The target is a GGDEF domain-containing protein from Geodermatophilaceae: MGGTVRREDQAARADNRCMTSLLTETATTVPATLDTGLLPGPTELHARLTARLLEAGTRPGALVVVGLLRRDTGWPLAGSAITTVTALLAGALRGDDWLAREDHTEFAVLADGAPADADVLAARLAGVVTGAVTGIHACAGVVTLETGMTAHEAERRAVLCLDAARHRGPNTVVHYRGTR

Our starting design is a minibinder of 71 residues: MTKDERQERNSRKLLAFIRAVNAEPGGALTPDDLASVASYLAFLRRHFPDLYETSPTIAEVRRLHAEGAAR

Folding the sequences together gives this model.
């Protein structure tokens, strides 16, 4: 009984070492020199959000999308600025918060908690960027996760809110009101 | 706009930037520019691998980046 499981045990231990590295990213214990290329991306966000939405009825949560405001120079943002922003955002997250890079200048966070907790988190995330990186500001869109919502709809709503926040200006947070 | 279309648009903006820098007499991507382009290319390769391998725009960005890094 026990002897036939040794290879599976070693594979599970190797997977645990890999999961430990990945858990560092998901547990907000992110290395000081985080490479933004190592963050989960849009595909991972979509998959995780799809799974998370199945629990929306019993476990309150939100999708927060943070966007950088540096529109007049276009491309590129300095690589050091992107790295600094990533570290600031990761450092401002709580243990259960999950961070992804949604786009070149956008980050996504999945967070548990009541809608008001998500607004506080979003404001903190935008604030740490705006106060720390010269010439770069941030704003955020917030969507409360709901039973029956698809990942595409949650992402669409979050981007709409982020666009509204960008029009309102730096350090602005817009929460989707759900008027259809 | 799809996520792929968004990356293609971003890649076109990046290509235009690189071409503008290179068009200046003596112009070259700075070390910070090279690092920023590399970071974006790594993001594309990891998260949009089909687009990274098939888009002519991204291919040209990759070529110009490699040329700038070699200088």
């Amino acid at each position: 009984m026990g002897g036939t499981v040794r290879r599976e045990d070693q594979a599970a231990r190797a997977d645990n070492r890999c999961m430990t590295s990945l858990l560092t990213e998901t547990a907000t214990t992110v290395p000081a020199t985080l490479d933004t290329g190592l963050l989960p991306g849009p595909t991972e966000l979509h998959a995780r959000l799809t799974a998370r939405l199945l629990e929306a009825g019993t476990r309150p949560g939100a999708l927060v999308v943070v966007g950088l405001l540096r529109r007049d120079t276009g491309w590129p943002l300095a690589g050091s600025a992107i790295t600094t922003v990533t570290a600031l955002l990761a450092g401002a997250l709580r243990g259960d918060d999950w961070l992804a890079r949604e786009d070149h200048t956008e980050f996504a966070v999945l967070a548990d908690g009541a809608p008001a907790d998500a607004d506080v988190l979003a404001a903190r995330l935008a604030g740490v960027v705006t106060g720390a990186v010269t010439g770069i500001h941030a704003c955020a869109g917030v969507v409360t996760l709901e039973t029956g919502m698809t990942a595409h709809e949650a992402e669409r709503r979050a981007v709409l809110c982020l666009d509204a926040a960008r029009h309102r200006g730096p350090n602005t947070v817009v929460h989707y009101r759900g008027t259809r | 706009m799809t996520k792929d279309e968004r990356q293609e648009r971003n890649s076109r903006k990046l290509l235009a930037f690189i071409r503008a820098v290179n068009a200046e007499p003596g112009g070259a991507l700075t070390p910070d520019d090279l690092a920023s382009v590399a970071s974006y290319l790594a993001f594309l390769r990891r998260h949009f691998p089909d687009l990274y391998e098939t888009s002519p725009t991204i291919a040209e960005v990759r070529r110009l980046h490699a040329e700038g890094a070699a200088r």

The binder lays two helices across a site with an acidic side and a hydrophobic side. On the first, binder Lys3 and Arg6 form salt bridges with the target's Glu102, Asp103, Glu106 and Glu155. On the second, a target loop presents Trp75 and Pro76, while the target's Pro42 and His104 offer further surfaces for aromatic rings. Every structure and outcome here is a computed prediction, untested by experiment. We compare each candidate with the parent, meaning the best design so far.

We begin with D33Q, in the binder's second helix, where the aspartate only grazes target Pro76. Predicted affinity increases sharply, and this becomes the parent. Gln33 rests against target Trp75, and the binder shifts so that its Ile18 and Leu29 reach that ring too. A longer, neutral side chain probably suits the tryptophan better than a short carboxylate, which is costly to remove from water.

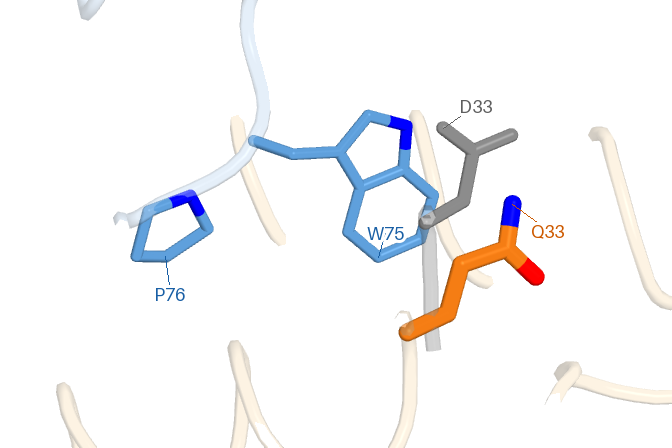
D33Q beside target Trp75 and Pro76, with the old side chain gray, the new one orange and target residues blue. Dashes in these pictures mark polar contacts in a single prediction; the text counts only contacts that most of the models share.

One turn along the helix, S36G removes a serine that touches target Pro76 and hydrogen-bonds to its backbone. The candidate is predicted to bind more tightly, so we carry it forward. Glycine itself only skims the loop, but binder Ala35 now meets target Ala78, Gln33 gains a backbone hydrogen bond with target Trp75, and binder Asp32 pairs with target Arg70. Losing the side chain seems to let the helix settle closer.

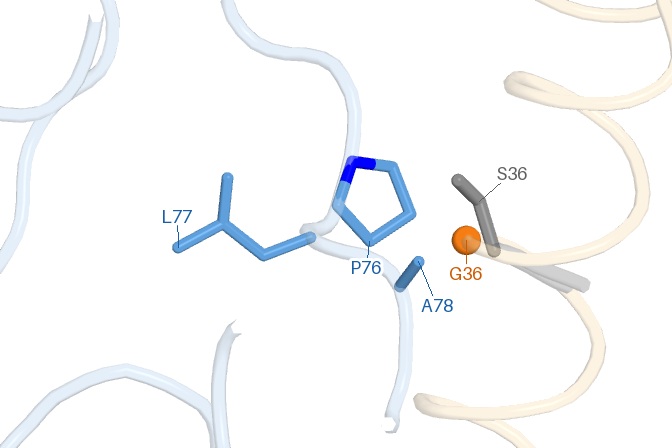
S36G next to target Pro76, Leu77 and Ala78.

S39Y replaces a second-helix serine that touches target Ala78 and hydrogen-bonds to the target's His104 and Leu77 backbone. Predicted affinity decreases, and the serine stays. In a shifted pose, the tyrosine lies against target Thr36, Gly37, Gly79 and Ile82. That new surface apparently cannot repay the loss of a small, well-placed hydroxyl.

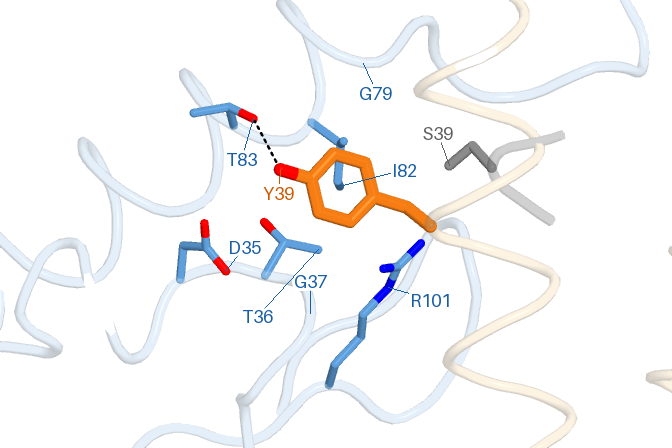
S39Y among target residues including Thr36, Gly37, Gly79 and Ile82.

Its neighbor, binder Tyr40, leans on target Pro76 and His104. With Y40L, the design is predicted to bind much more weakly, and we set it aside. Leucine still reaches the histidine but loses the proline, and binder Lys3 and Arg6 give up contacts as well. An aromatic ring may be needed to span the two target loops.

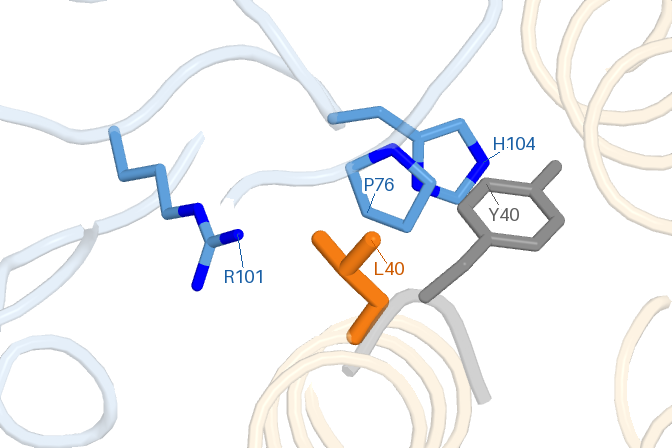
Y40L with target Pro76, Arg101 and His104.

Now consider R6K/F17G/Q33R. In the first helix, Arg6 pairs with target Glu102, Asp103 and Glu106, and Phe17 covers target Gly74 and Trp75; in the second, Gln33 contacts that same tryptophan. Predicted affinity increases, and all three replacements pass into the parent. Lys6 keeps only the bridge to Asp103, Gly17 hardly reaches the tryptophan, and Arg33 lies along it while pairing with target Asp72. Either the new charge pair or extra room around the ring could help, but this candidate alone cannot assign the credit.

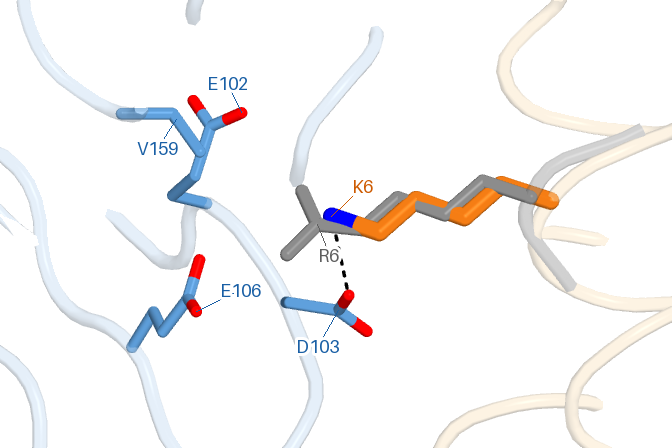
R6K facing target Glu102, Asp103, Glu106 and Val159.

L14F/V37M/F43S alters hydrophobic residues on both helices. Leu14 touches target Trp75 and Pro76, Val37 touches the tryptophan too, and Phe43 sits against target Pro42, Arg101, Asp103 and His104. The result is a large decrease in predicted affinity, and the parent stands. No reliable arrangement of the complex emerges, so we have no new contacts to read. Crowding the tryptophan and removing a well-connected phenyl ring are both plausible causes.

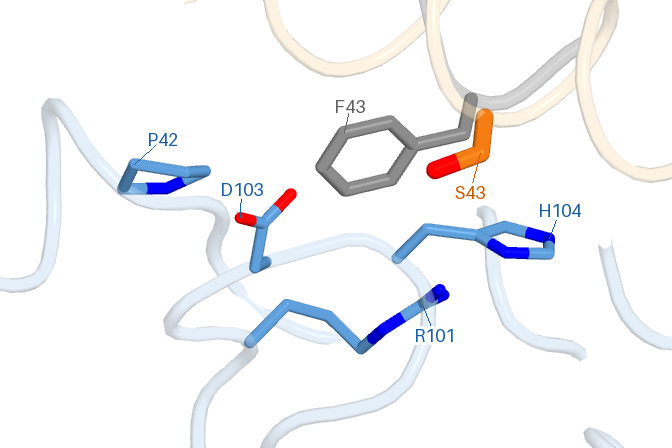
F43S laid onto the parent's pose, with target Pro42, Arg101, Asp103 and His104.

In K6R/N10D/R33K, we change the lysine paired with target Asp103, a first-helix asparagine that brushes the same residue, and the arginine at target Asp72 and Trp75. Predicted affinity is about unchanged, so we keep the parent. Arg6 bridges to target Asp103 and Glu106 but approaches target Arg166, and Asp10 puts a like charge near Asp103. Lys33 holds on to the tryptophan. Gains and penalties may cancel, or each may simply be small.

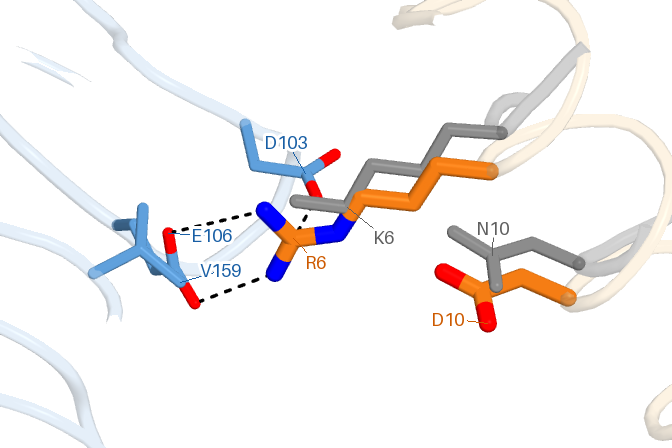
K6R and N10D near target Asp103, Glu106 and Val159.

What about R33Q alone, replacing the arginine that contacts target Asp72 and Trp75? This candidate is predicted to bind about as tightly as the parent, which stays. Glutamine loses the salt bridge, but lies against the tryptophan and makes a backbone hydrogen bond with it. The bridge therefore looks dispensable, and the earlier gain more likely came from R6K, F17G or both.

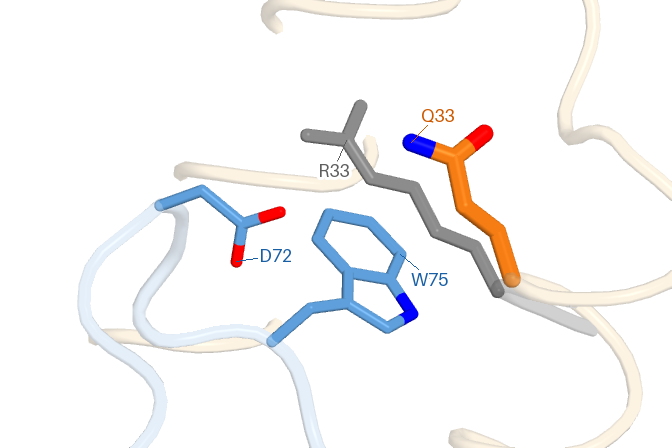
R33Q beside target Asp72 and Trp75.

R33Y puts an aromatic ring in place of that same arginine. Here predicted affinity decreases, and the replacement is dropped. Tyrosine sits on target Pro76, Leu77 and Ala78 instead of Trp75, and as the pose shifts, binder Ile18 and Leu29 leave the tryptophan as well. A rigid, bulky ring probably cannot fit where a flexible chain does.

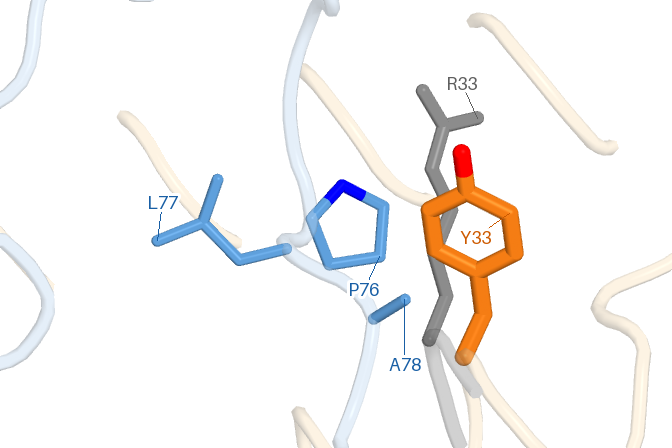
R33Y with target Pro76, Leu77 and Ala78, the parent laid onto the new pose.

Back on the first helix, G17Y adds a side chain where glycine has only glancing contact with target Trp75. The design is predicted to bind more weakly, so glycine remains. Tyr17 does reach the tryptophan, but binder Ile18 and Leu29 lose it, suggesting that the added ring competes with them. This fits a benefit from removing Phe17 earlier, although F17G is never tested alone.

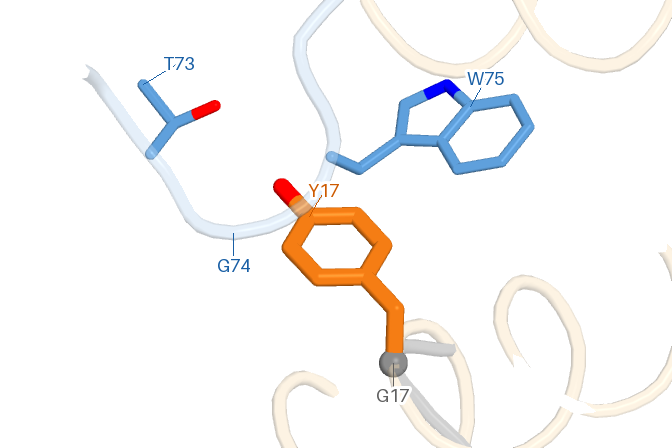
G17Y with target Thr73, Gly74 and Trp75, the parent laid onto the new pose.

R33M exchanges the arginine at target Asp72 and Trp75 for an uncharged chain. Predicted affinity holds about level, and the parent is retained. Like glutamine, methionine lies against the tryptophan and makes a backbone hydrogen bond with it. Length and flexibility seem to matter more here than positive charge.

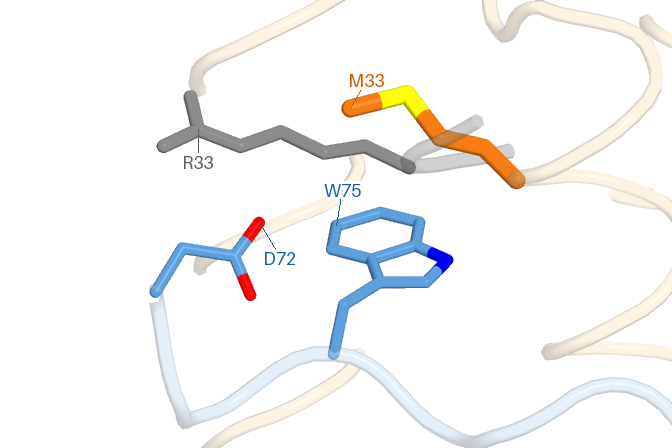
R33M alongside target Asp72 and Trp75.

Near the end of the second helix, Arg46 hydrogen-bonds to the backbone of target Gly37, and R46E reverses its charge. We see little change in predicted affinity and keep the arginine. Glutamate finds no lasting partner on the target, so the original hydrogen bond probably contributes little.

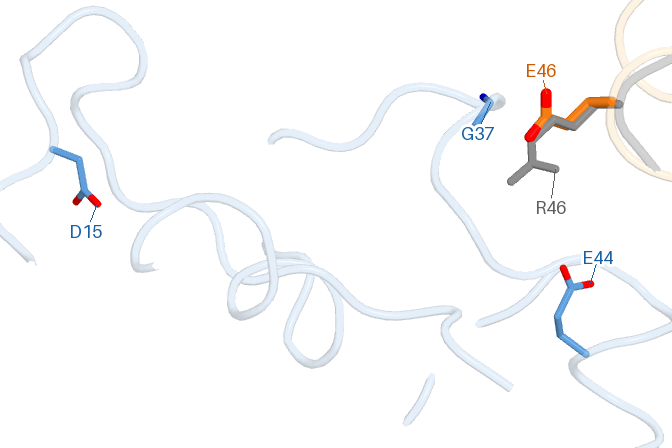
R46E with target Asp15, Gly37 and Glu44.

R46Y trades that same hydrogen-bonding arginine for a ring. The candidate is predicted to bind about equally well, and it is not adopted. Tyrosine contacts target Met19, Gly37 and Leu38, yet this extra surface brings no evident benefit. A longer list of contacts need not mean a better design.

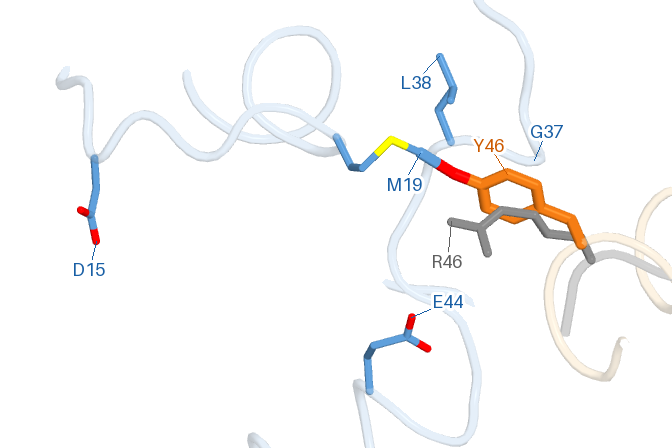
R46Y among target residues including Met19, Gly37 and Leu38.

I18F/R33V/R46K changes two binder residues that flank target Trp75, the arginine also pairing with target Asp72, along with the one bonded to target Gly37. Predicted affinity decreases, leaving the parent in place. Lys46 preserves its hydrogen bond, but the pose shifts: Phe18 meets the tryptophan backbone to backbone, Val33 moves to target Pro76, and binder Leu14 and Leu29 lose the tryptophan. Since position 46 tolerates quite different residues, suspicion falls on I18F, R33V or the pair.

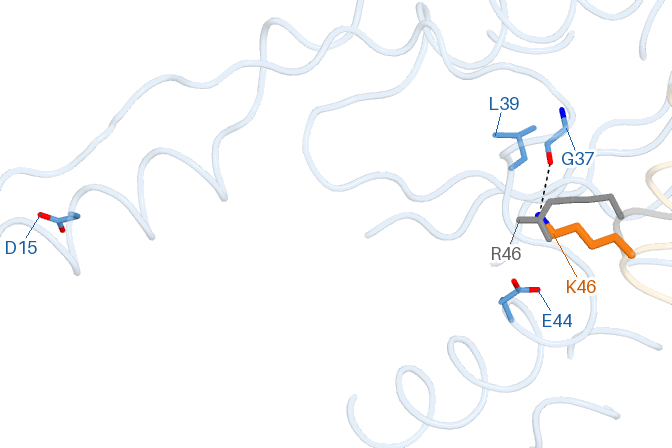
R46K near target Asp15, Gly37, Leu39 and Glu44.

Y40F removes just the hydroxyl from the binder ring resting on target Pro76 and His104. Predicted affinity scarcely moves, and we stay with tyrosine. Phenylalanine keeps both contacts, while binder Lys6 gains a bridge to target Glu106. Set beside the leucine result, this suggests that the ring does the work and the hydroxyl is optional.

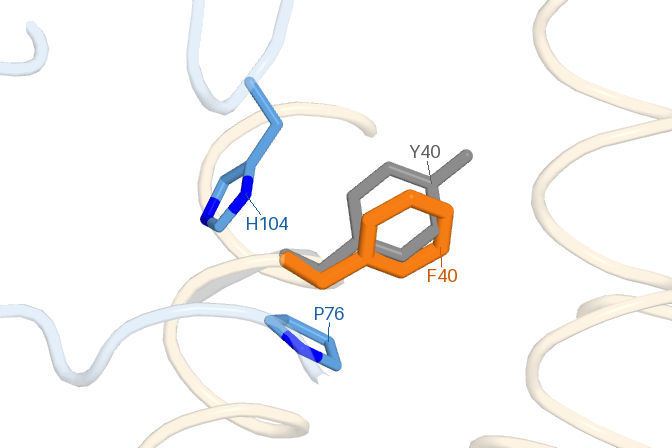
Y40F against target Pro76 and His104.

D32F/A35M/G36L enlarges three residues early in the second helix. Ala35 rests on target Ala78, Asp32 just brushes it, and Gly36 skims the target loop from Pro76 to Ala78. This candidate is predicted to bind far more weakly and is set aside. The binder takes a different pose, with Phe32 on target Leu38 and Leu39, Leu36 on target Asp35, Thr86 and Ala90, and Met35 without a stable contact. The added bulk probably blocks close approach to the loop, though we cannot blame any one replacement.

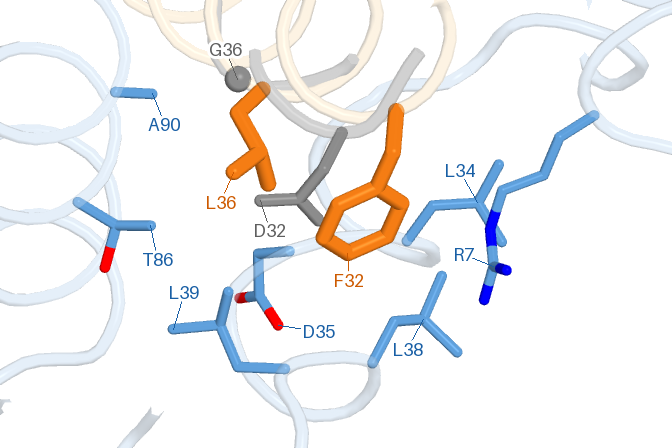
G36L and D32F with target residues including Asp35, Leu38, Leu39, Thr86 and Ala90, the parent laid onto the new pose.

The best design of the series thus differs from the start by R6K/F17G/D33R/S36G. It is predicted to bind far more tightly than the start, with a confidently modelled interface. Here is its sequence: MTKDEKQERNSRKLLAGIRAVNAEPGGALTPDRLAGVASYLAFLRRHFPDLYETSPTIAEVRRLHAEGAAR

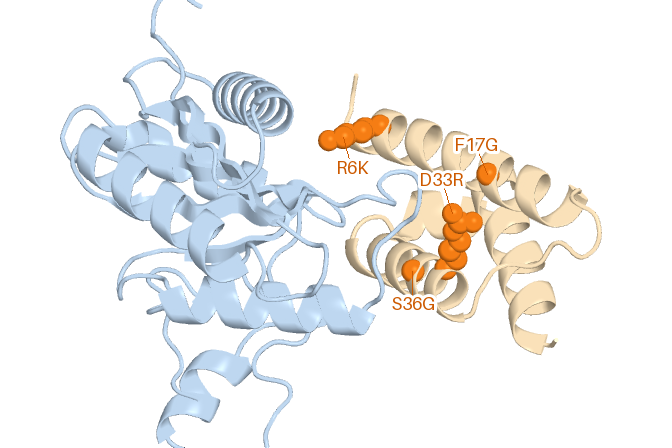
The whole final complex, with the target pale blue, the binder pale orange and side chains that differ from the start as orange spheres.

So what does this target want? The predictions favor a binder that surrounds target Trp75 with aliphatic side chains, here Leu14, Ile18, Val21, Leu29 and Val37, plus a long, flexible chain at position 33. Arginine, glutamine and methionine serve about equally there, while aspartate and tyrosine fare worse. They also favor leaving room for the tryptophan's loop, with glycine at binder positions 17 and 36 and a small hydrogen-bonding serine at 39.

Across the rest of the site, the favored design has an aromatic ring at binder position 40, spanning target Pro76 and His104. It keeps Phe43 against target Pro42 and the stretch from Arg101 to His104, and positive charges at binder positions 3 and 6 facing the acidic patch, although their individual contributions are not isolated. Binder position 46 is forgiving. What the predictions warn against is losing the ring at 40, or adding bulk that displaces the binder from its close fit around the target's Trp75 loop.